The starting design was an 89-residue minibinder set against a guanylate cyclase domain-containing protein from Betaproteobacteria.

Target sequence: MTDADELAELLAQRRRAGTDRAATDAAIFARFGRTQAVMFTDLVGFSRLVEAFGILHFLQLIQESEALFLPLITAHHGLCLKREGDSLMAVFDQPRDALACAAAMVAATDAANPGRVPEERIAVCIGLGYGTVLRVGDHEVWGAEVNAASKLGEEMAHGGEILVTDLFHATMPDRTWAPHGTLFDTRPVYKLLNETASL

Starting binder: LSEEMREFVAKILEVLMYHFRKLMRKNGFDADDPEVNADFRNFATRVIINETTEEDIEEFVEEKRRLFGEEVAKEVRKFLMLLYRQFSQ

Predicted structure:
């Protein structure tokens, strides 16, 4: 029985009349719940680079960015769950590892880019969240912090920026942070000001 | 199509669909509407495999302008015309 089949059975049980939904929810979170940091990355410049140099050029940049970033995720004890377009999604058990990985990614692009012609340079945007998520199999993660991290990395961060949720920030308040607006009109967002991989 | 060509087309479409969904979200539309996404994916596939004319592309773009406004239409046209030039002849 797969994780997806098991979850589907529990959700079907949850729907039945007379079911103790609180007990069913507890069983779901006991089986699939984990406290993890979630990372989303995104590359800068799709529209500009594709217009100027074509889609194959951008596919090359995606491949080169994955060669740079995937080993860093593994080295920082992360698991890359999804690769969608020019975005990576990864999870980490320890938020300090996620932040160190993010800083290492930015540092790696800073180190690689001077040796690259301008159109081949890689700029990465990173969003981080932390909290209880539902893990289903090897490739799926769901939760409010997943959605929040996605919006930070895919919509709010600029190249070289590492944005984090308030819940992520709370795990390491002593790092150097700047306030960086709000998410969903209510949640403070923070930007990491230290770009080194000293974590 | 050969298996290698199918995988190549799928990779292009994956990148394009990711950015189309971002474009829709940025402009206040439902980025997860399955009919909208399938429509764009299917049309872009036809462009990649050289099954469209430039006129077909302009008709598709005009439909997107009516549905989603000028900014979406402008970017969709850019995406599709770049594919057309790259894969048509």
């Amino acid at each position: 029985m797969t994780d997806a089949d098991e979850l589907a059975e529990l959700l079907a049980q949850r729907r039945r009349a007379g079911t103790d939904r609180a007990a069913t929810d507890a069983a779901i979170f006991a089986r699939f719940g984990r406290t993890q940091a979630v990372m989303f990355t995104d590359l800068v410049g799709f529209s500009r680079l594709v217009e100027a140099f074509g889609i194959l050029h951008f596919l090359q940049l995606i491949q080169e960015s994955e060669a740079l970033f995937l080993p860093l995720i593994t080295a920082h004890h992360g698991l890359c769950l999804k690769r969608e377009g020019d975005s990576l999604m990864a999870v980490f058990d320890q938020p300090r590892d996620a932040l160190a990985c993010a800083a290492a990614m930015v540092a790696a692009t800073d180190a690689a880019n001077p040796g690259r012609v301008p159109e081949e340079r890689i700029a990465v945007c990173i969003g981080l969240g932390y909290g209880t998520v539902l893990r289903v199999g090897d490739h799926e993660v769901w939760g409010a912090e997943v959605n929040a991290a996605s919006k930070l990395g895919e919509e709010m961060a600029h190249g070289g920026e590492i944005l984090v949720t308030d819940l992520f920030h709370a795990t390491m308040p002593d790092r150097t942070w700047a306030p960086h607006g709000t998410l969903f009109d209510t949640r403070p967002v923070y930007k990491l000001l230290n770009e080194t991989a000293s974590l | 199509l050969s298996e290698e060509m199918r995988e190549f087309v799928a990779k292009i479409l994956e990148v394009l669909m990711y950015h189309f969904r971002k474009l829709m979200r940025k402009n206040g539309f439902d980025a997860d509407d399955p009919e909208v996404n399938a429509d764009f994916r299917n049309f872009a596939t036809r462009v990649i495999i050289n099954e469209t004319t430039e006129e077909d592309i302009e008709e598709f773009v005009e439909e997107k302008r009516r549905l989603f406004g000028e900014e979406v239409a402008k970017e969709v046209r850019k995406f599709l015309m770049l594919l057309y030039r790259q894969f048509s002849q």

Nothing was measured in a lab: every structure and every effect on binding was a computed prediction.

The binder lay on the target through its first and fourth helices. On helix 1, Phe8, Lys11 and Val15 covered a hydrophobic patch that included target Phe46, Leu56 and Leu59. Further along, binder Tyr18, His19, Arg21, Lys22 and Arg25 faced an acidic area formed by target Asp42, Glu84, Asp86, Glu154 and Glu155. On helix 4, binder Lys78, Phe79, Leu82 and Gln86 followed the target from Phe46 to Leu56. Each candidate was made from, and compared with, the best design up to that point, called the template.

With L82W applied to the binder, binding was predicted to go down. Leu82 had rested against target Val50 and Glu51, and the tryptophan variant could not be placed reliably. A plausible reading is that the indole ring was too large for the space between helix 4 and the target.

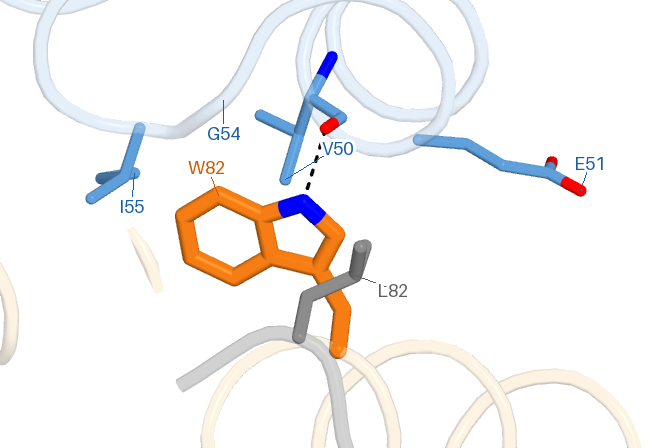
L82W beside target Val50, Glu51, Gly54 and Ile55, with the old side chain in gray, the new one in orange and target residues in blue. Here and below, any dashes link polar atoms that lie close in one sampled model; the description keeps to bonds found in a majority of the models.

The E75R variant was expected to keep roughly the template's affinity. On helix 4, Glu75 only grazed target Ser47, whereas arginine formed a salt bridge with target Glu51. Ion pairs near a surface often gain little over contact with water, which may be why this one brought no clear benefit. It was not kept.

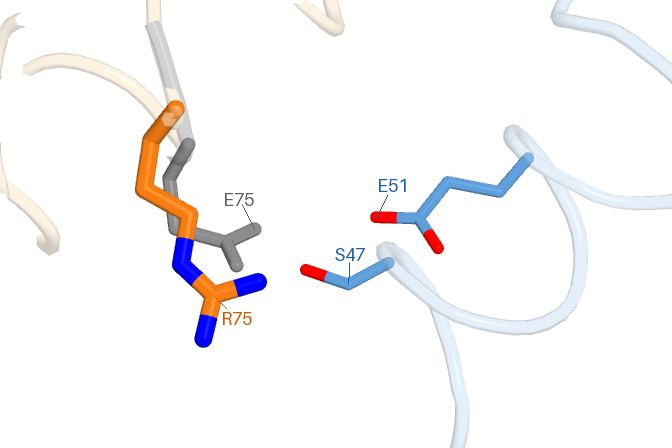
E75R with target Ser47 and Glu51.

Judged against the template, the modelled hold of Y18K/F79L was neither firmer nor looser. Tyr18 had hydrogen-bonded to target Asp42 and Glu154 and lain along the stretch from Glu84 to Ser87. Lysine instead made a salt bridge to Asp42 and a hydrogen bond to Ser87, while binder Leu79 preserved the contact with target Phe46. Elsewhere, binder Ile12 reached target Leu59, but binder Val15 lost target Ile62 and binder His19 lost its hydrogen bond to target Asp86. Gains and losses may have cancelled, and the template stayed.

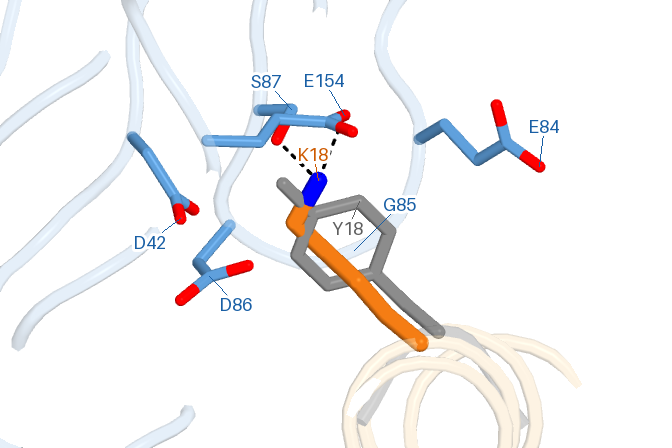
Y18K among target Asp42, Asp86, Ser87 and Glu154.

In K22H/R25Y, the predicted association was far weaker than in the template. On helix 1, Lys22 had paired with target Asp42 and Arg25 with target Glu155. No dependable structure emerged for the variant. Removing positive charges opposite an acidic surface was the likely problem, though the cost could not be divided between the mutations.

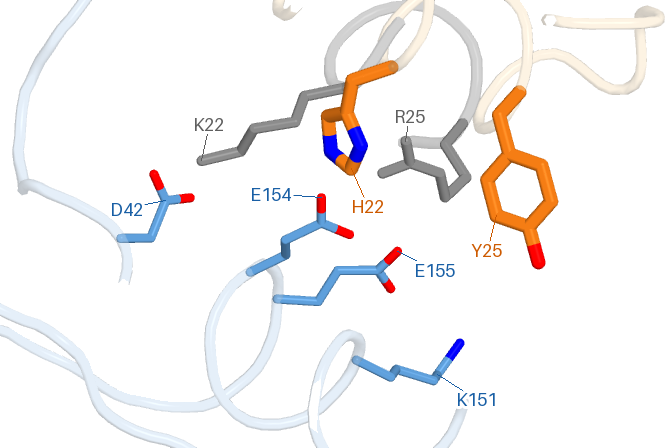
K22H/R25Y with target Asp42, Lys151, Glu154 and Glu155.

The Y18H/F79D candidate was computed to bind less tightly than the template, and its position on the target was uncertain. Histidine may have been too short to reproduce tyrosine's hydrogen bonds to target Asp42 and Glu154, while aspartate put a charge where Phe79 had met the ring of target Phe46. Either or both could have been responsible.

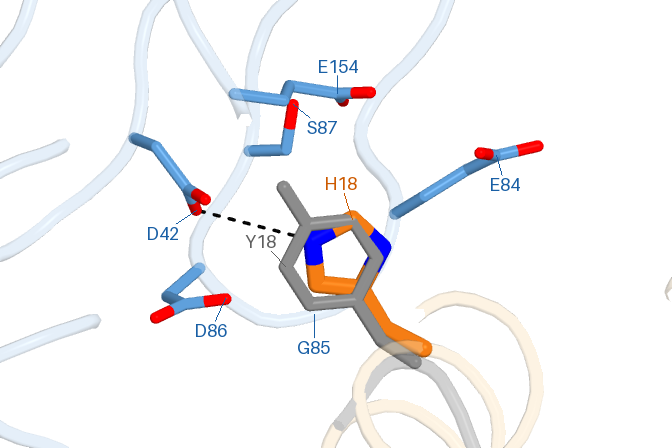
Y18H near target Asp42, Glu84, Asp86 and Glu154.

When Y18I was applied alone, predicted binding went down. There was no trustworthy model of the new contacts, but isoleucine has no side-chain donor for target Asp42 or Glu154. Since a lysine-bearing candidate had held level, this site seemed to prefer a long side chain ending in a hydrogen-bond donor.

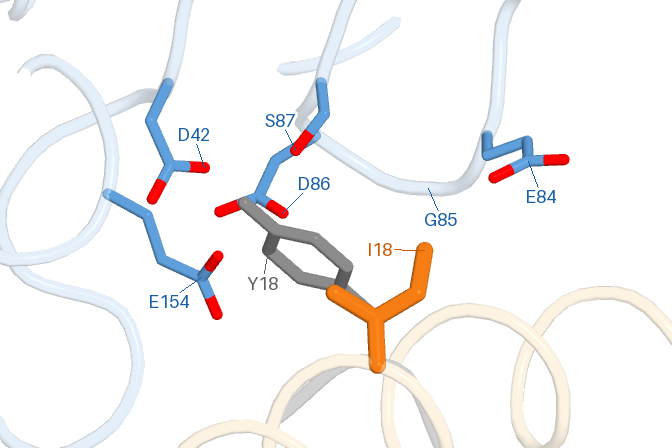
Y18I with target Asp42, Gly85, Ser87 and Glu154.

V15W/L82R was predicted to lose a great deal of affinity. Val15 had nestled among target Phe46, Phe58, Leu59, Ile62 and Gly85, and Leu82 against target Val50 and Glu51. The variant gave no convincing complex. Tryptophan probably overfilled the hollow around Val15, but arginine also lengthened the side chain at 82, so neither could be singled out.

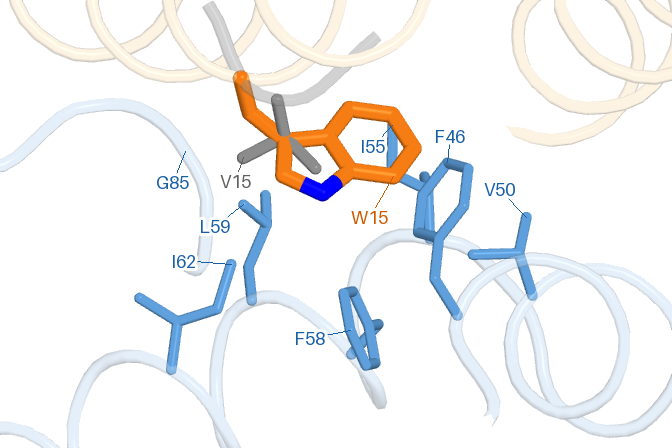
V15W amid target Phe46, Phe58, Leu59, Ile62 and Gly85.

The computed grip of K26R was about as firm as the template's. Neither lysine nor arginine at this helix 1 position made lasting contact with the target, so a swap that conserved the charge presumably had little to alter. Lys26 stayed.

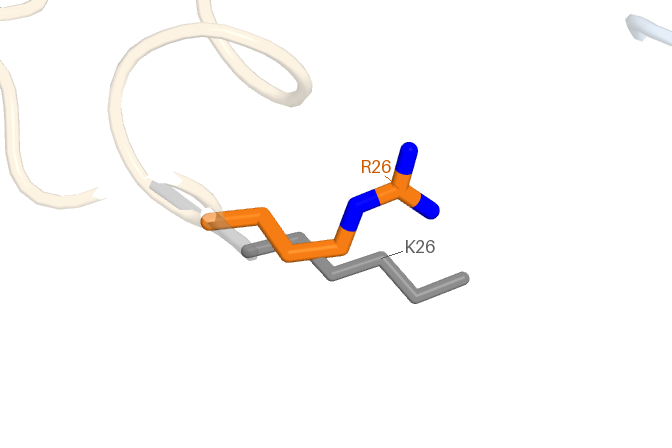
K26R, with no target residue near enough to be drawn.

In Y18K/N50D, the modelled interaction was about as strong as in the template. Lys18 traded tyrosine's contacts for salt bridges with target Asp42 and Asp86 and a hydrogen bond to Ser87, and binder Glu14 gained a hydrogen bond to the backbone of target Gly85. Position 50, in a binder loop, had no consistent target contact before or after. Lysine again looked like an adequate substitute for tyrosine, but neither mutation was retained.

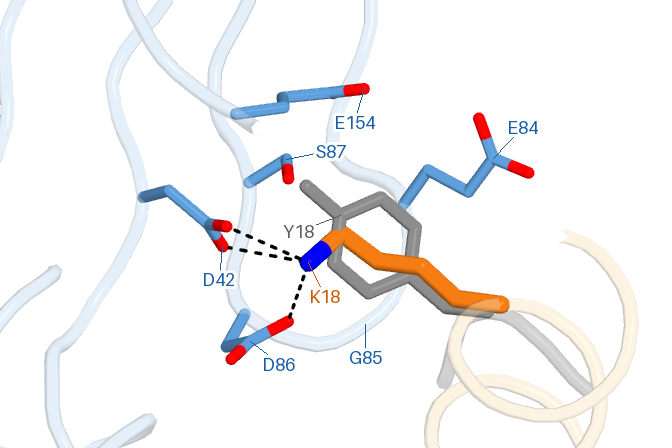
Y18K alongside target Asp42, Gly85, Asp86 and Ser87.

R25W was predicted to bind less tightly than the template. It removed the charge that had paired with target Glu155, and where the tryptophan would sit remained unclear. This single mutation supported the idea that losing Arg25 had contributed to the drop with K22H/R25Y. The starting design was still the template.

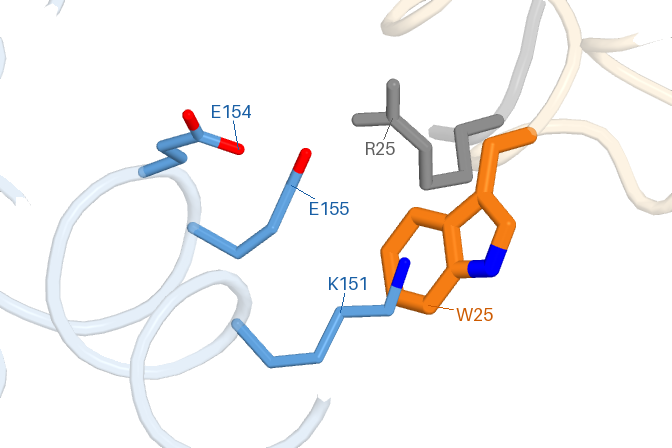
R25W with target Lys151, Glu154 and Glu155.

With F79I/Q86E applied to helix 4, computed binding went up. Ile79 still touched target Phe46. Gln86 had hydrogen-bonded to the backbone of target Ile55 and leaned on Leu56; glutamate bonded to the backbone of both and lay against target Gly54. Binder Ile12 also settled onto target Ile55. Backbone NH groups at the start of a helix suit a carboxylate, so capping of that target helix is an attractive explanation, although neither mutation was tested alone. Both entered the template.

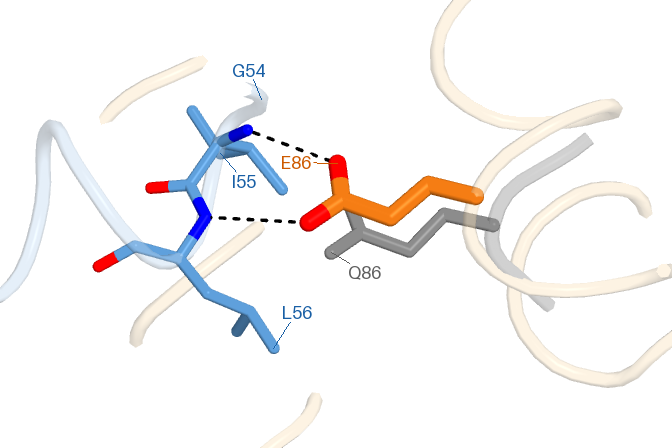
Q86E beside target Gly54, Ile55 and Leu56.

The E14D variant was expected to gain affinity over this new template. On helix 1, Glu14 had merely brushed target Arg83 and Gly85, whereas aspartate hydrogen-bonded to the Gly85 backbone. The shorter, less flexible side chain probably positioned the same charge better against that loop. E14D was carried forward.

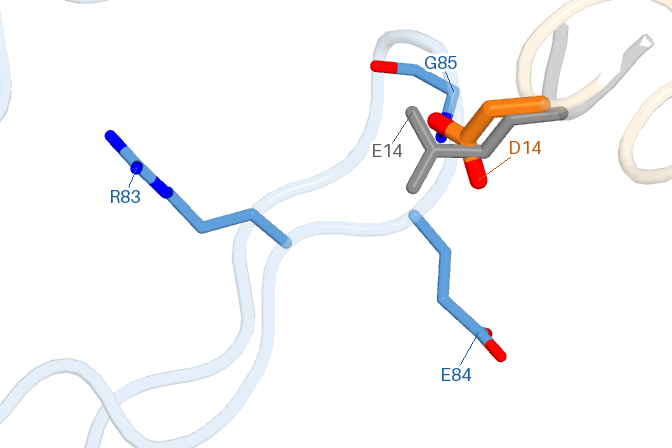
E14D with target Arg83, Glu84 and Gly85.

Against the template, the predicted hold of K11A was essentially unchanged. By this stage Lys11, on helix 1, made only glancing contact with target Leu59, and alanine did the same. The long side chain apparently contributed little, but with no gain from trimming it, Lys11 remained.

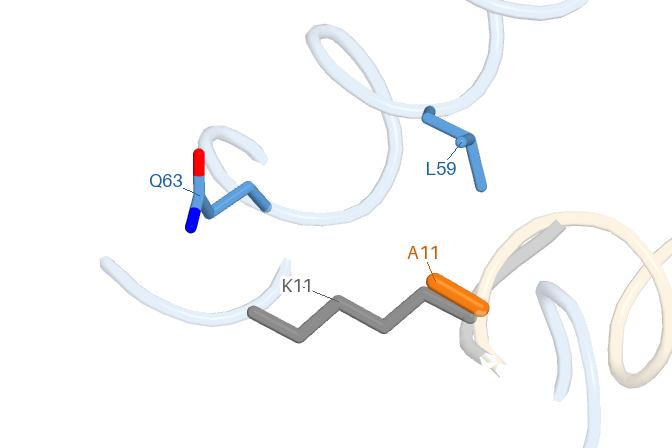
K11A near target Leu59 and Gln63.

In I12N, the modelled association was far weaker than in the template. Ile12, on helix 1, had packed against target Ile55. Asparagine lay against target Leu59 instead, while binder Leu16 picked up contact with Ile55. The likely penalty was placing a polar amide among hydrophobic side chains that could not satisfy its hydrogen bonds.

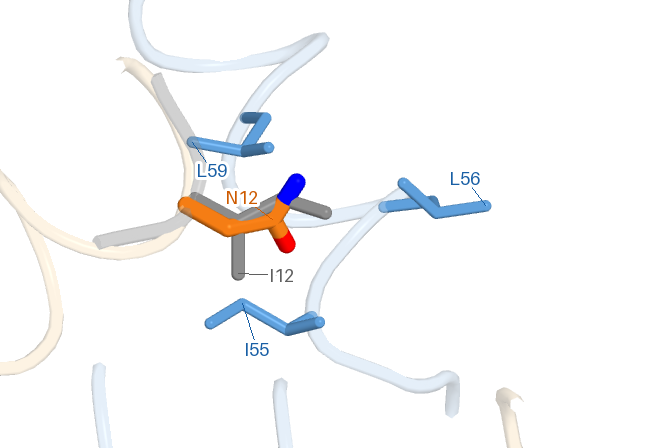
I12N among target Ile55, Leu56 and Leu59.

H19Q was computed to bind less tightly than the template. At this helix 1 position, both histidine and glutamine touched target Phe46 and hydrogen-bonded to target Asp86, so the contacts did not explain the loss. His19 was retained.

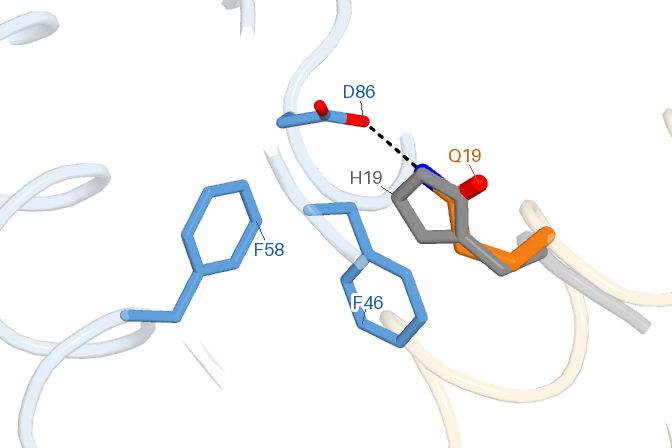
H19Q with target Phe46, Phe58 and Asp86.

When F8L was applied, predicted binding rose. Leucine kept phenylalanine's contact with target Leu56, early in the binder's first helix. Meanwhile, binder Lys11 closed onto target Leu59 and binder Glu86 onto target Ile55. The smaller hydrophobic side chain may have let its surroundings seat more snugly. F8L joined the template.

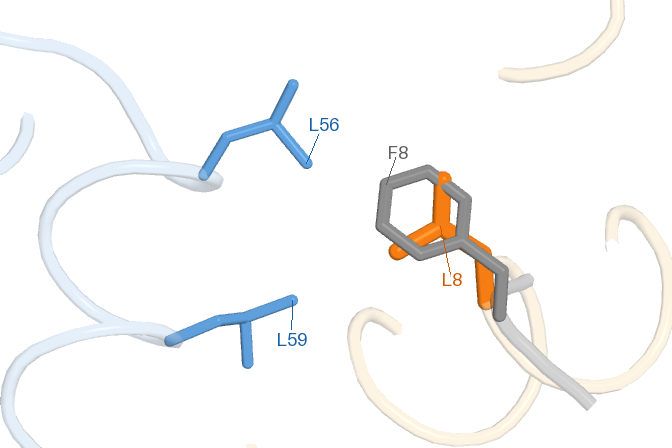
F8L beside target Leu56 and Leu59.

The D14L variant was expected to lose affinity. Aspartate's hydrogen bond to the backbone of target Gly85 disappeared, and leucine only skimmed that residue. Together with E14D, this suggested that the position rewarded a short, well-placed acceptor, and Asp14 stayed.

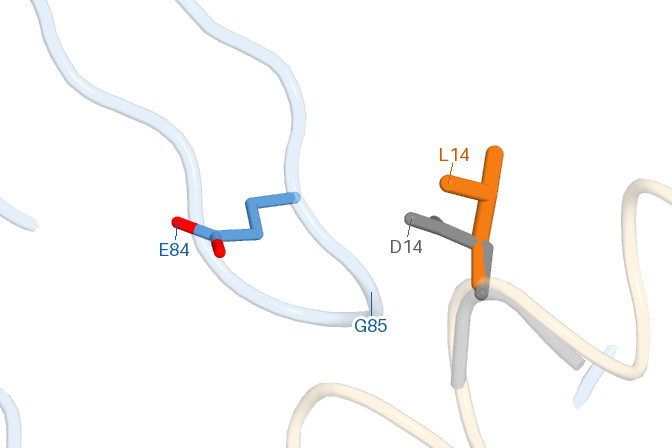
D14L with target Glu84 and Gly85.

Judged against the template, the modelled hold of L82A was firmer. Alanine kept leucine's contact with target Val50 and gave up the one with Glu51. Binder Glu75 and Lys78 gained hydrogen bonds to target Ser47, and binder Leu16 reached target Phe46, although binder Glu86 no longer packed against target Ile55. Less bulk may have let helix 4 settle closer, which would also fit the loss with L82W. The mutation was kept.

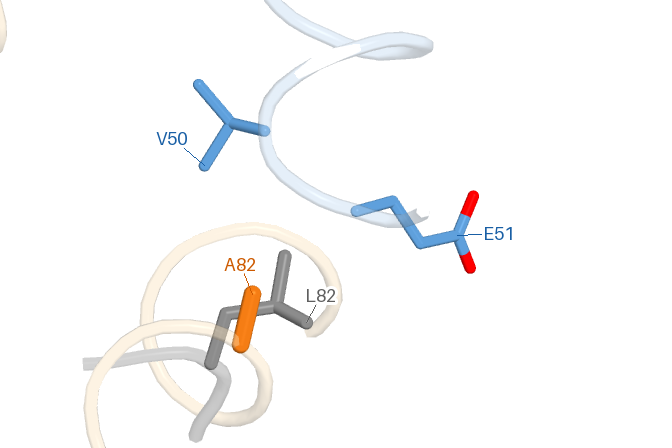
L82A next to target Val50 and Glu51.

The best design overall was F8L/E14D/F79I/L82A/Q86E, which had a confidently modelled interface and was predicted to bind far better than the start.

Final binder: LSEEMRELVAKILDVLMYHFRKLMRKNGFDADDPEVNADFRNFATRVIINETTEEDIEEFVEEKRRLFGEEVAKEVRKILMALYREFSQ

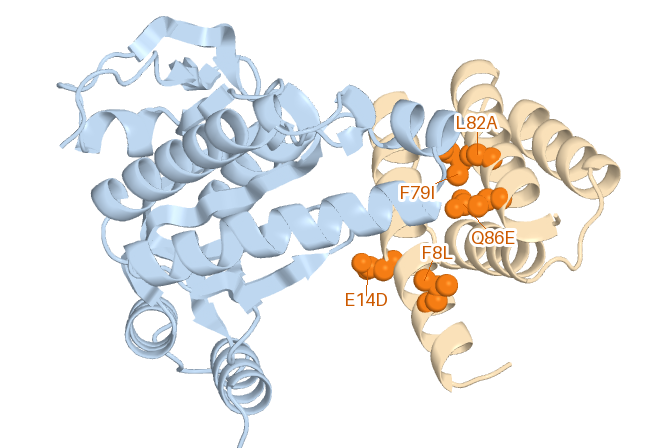
The whole final complex, with the target in pale blue, the binder in pale orange and side chains that differ from the start as orange spheres.

For this target, the predictions favored modestly sized hydrophobic side chains over the patch around its Phe46, Val50, Ile55 and Leu56. On the binder, that meant Leu8, Ile12, Val15, Ile79 and a small Ala82, supported by Leu16, Leu83 and Phe87. Opposite the acidic area, they favored donors and positive charges: binder Tyr18 (or apparently lysine), His19, Lys22 and Arg25, alongside the untested Arg21. They also favored carboxylates facing target backbone, with binder Asp14 at Gly85 and, on the evidence of a paired mutation, binder Glu86 at Ile55 and Leu56. The swaps at binder positions 11, 26 and 75 made little difference.

The predictions argued most strongly against asparagine at binder position 12 among single mutations, and also against hydrophobic replacements at 14, 18 or 25, glutamine at 19 and extra bulk at 82. Tryptophan at 15, histidine at 22 and aspartate at 79 looked worth avoiding too, although each was seen only alongside another mutation.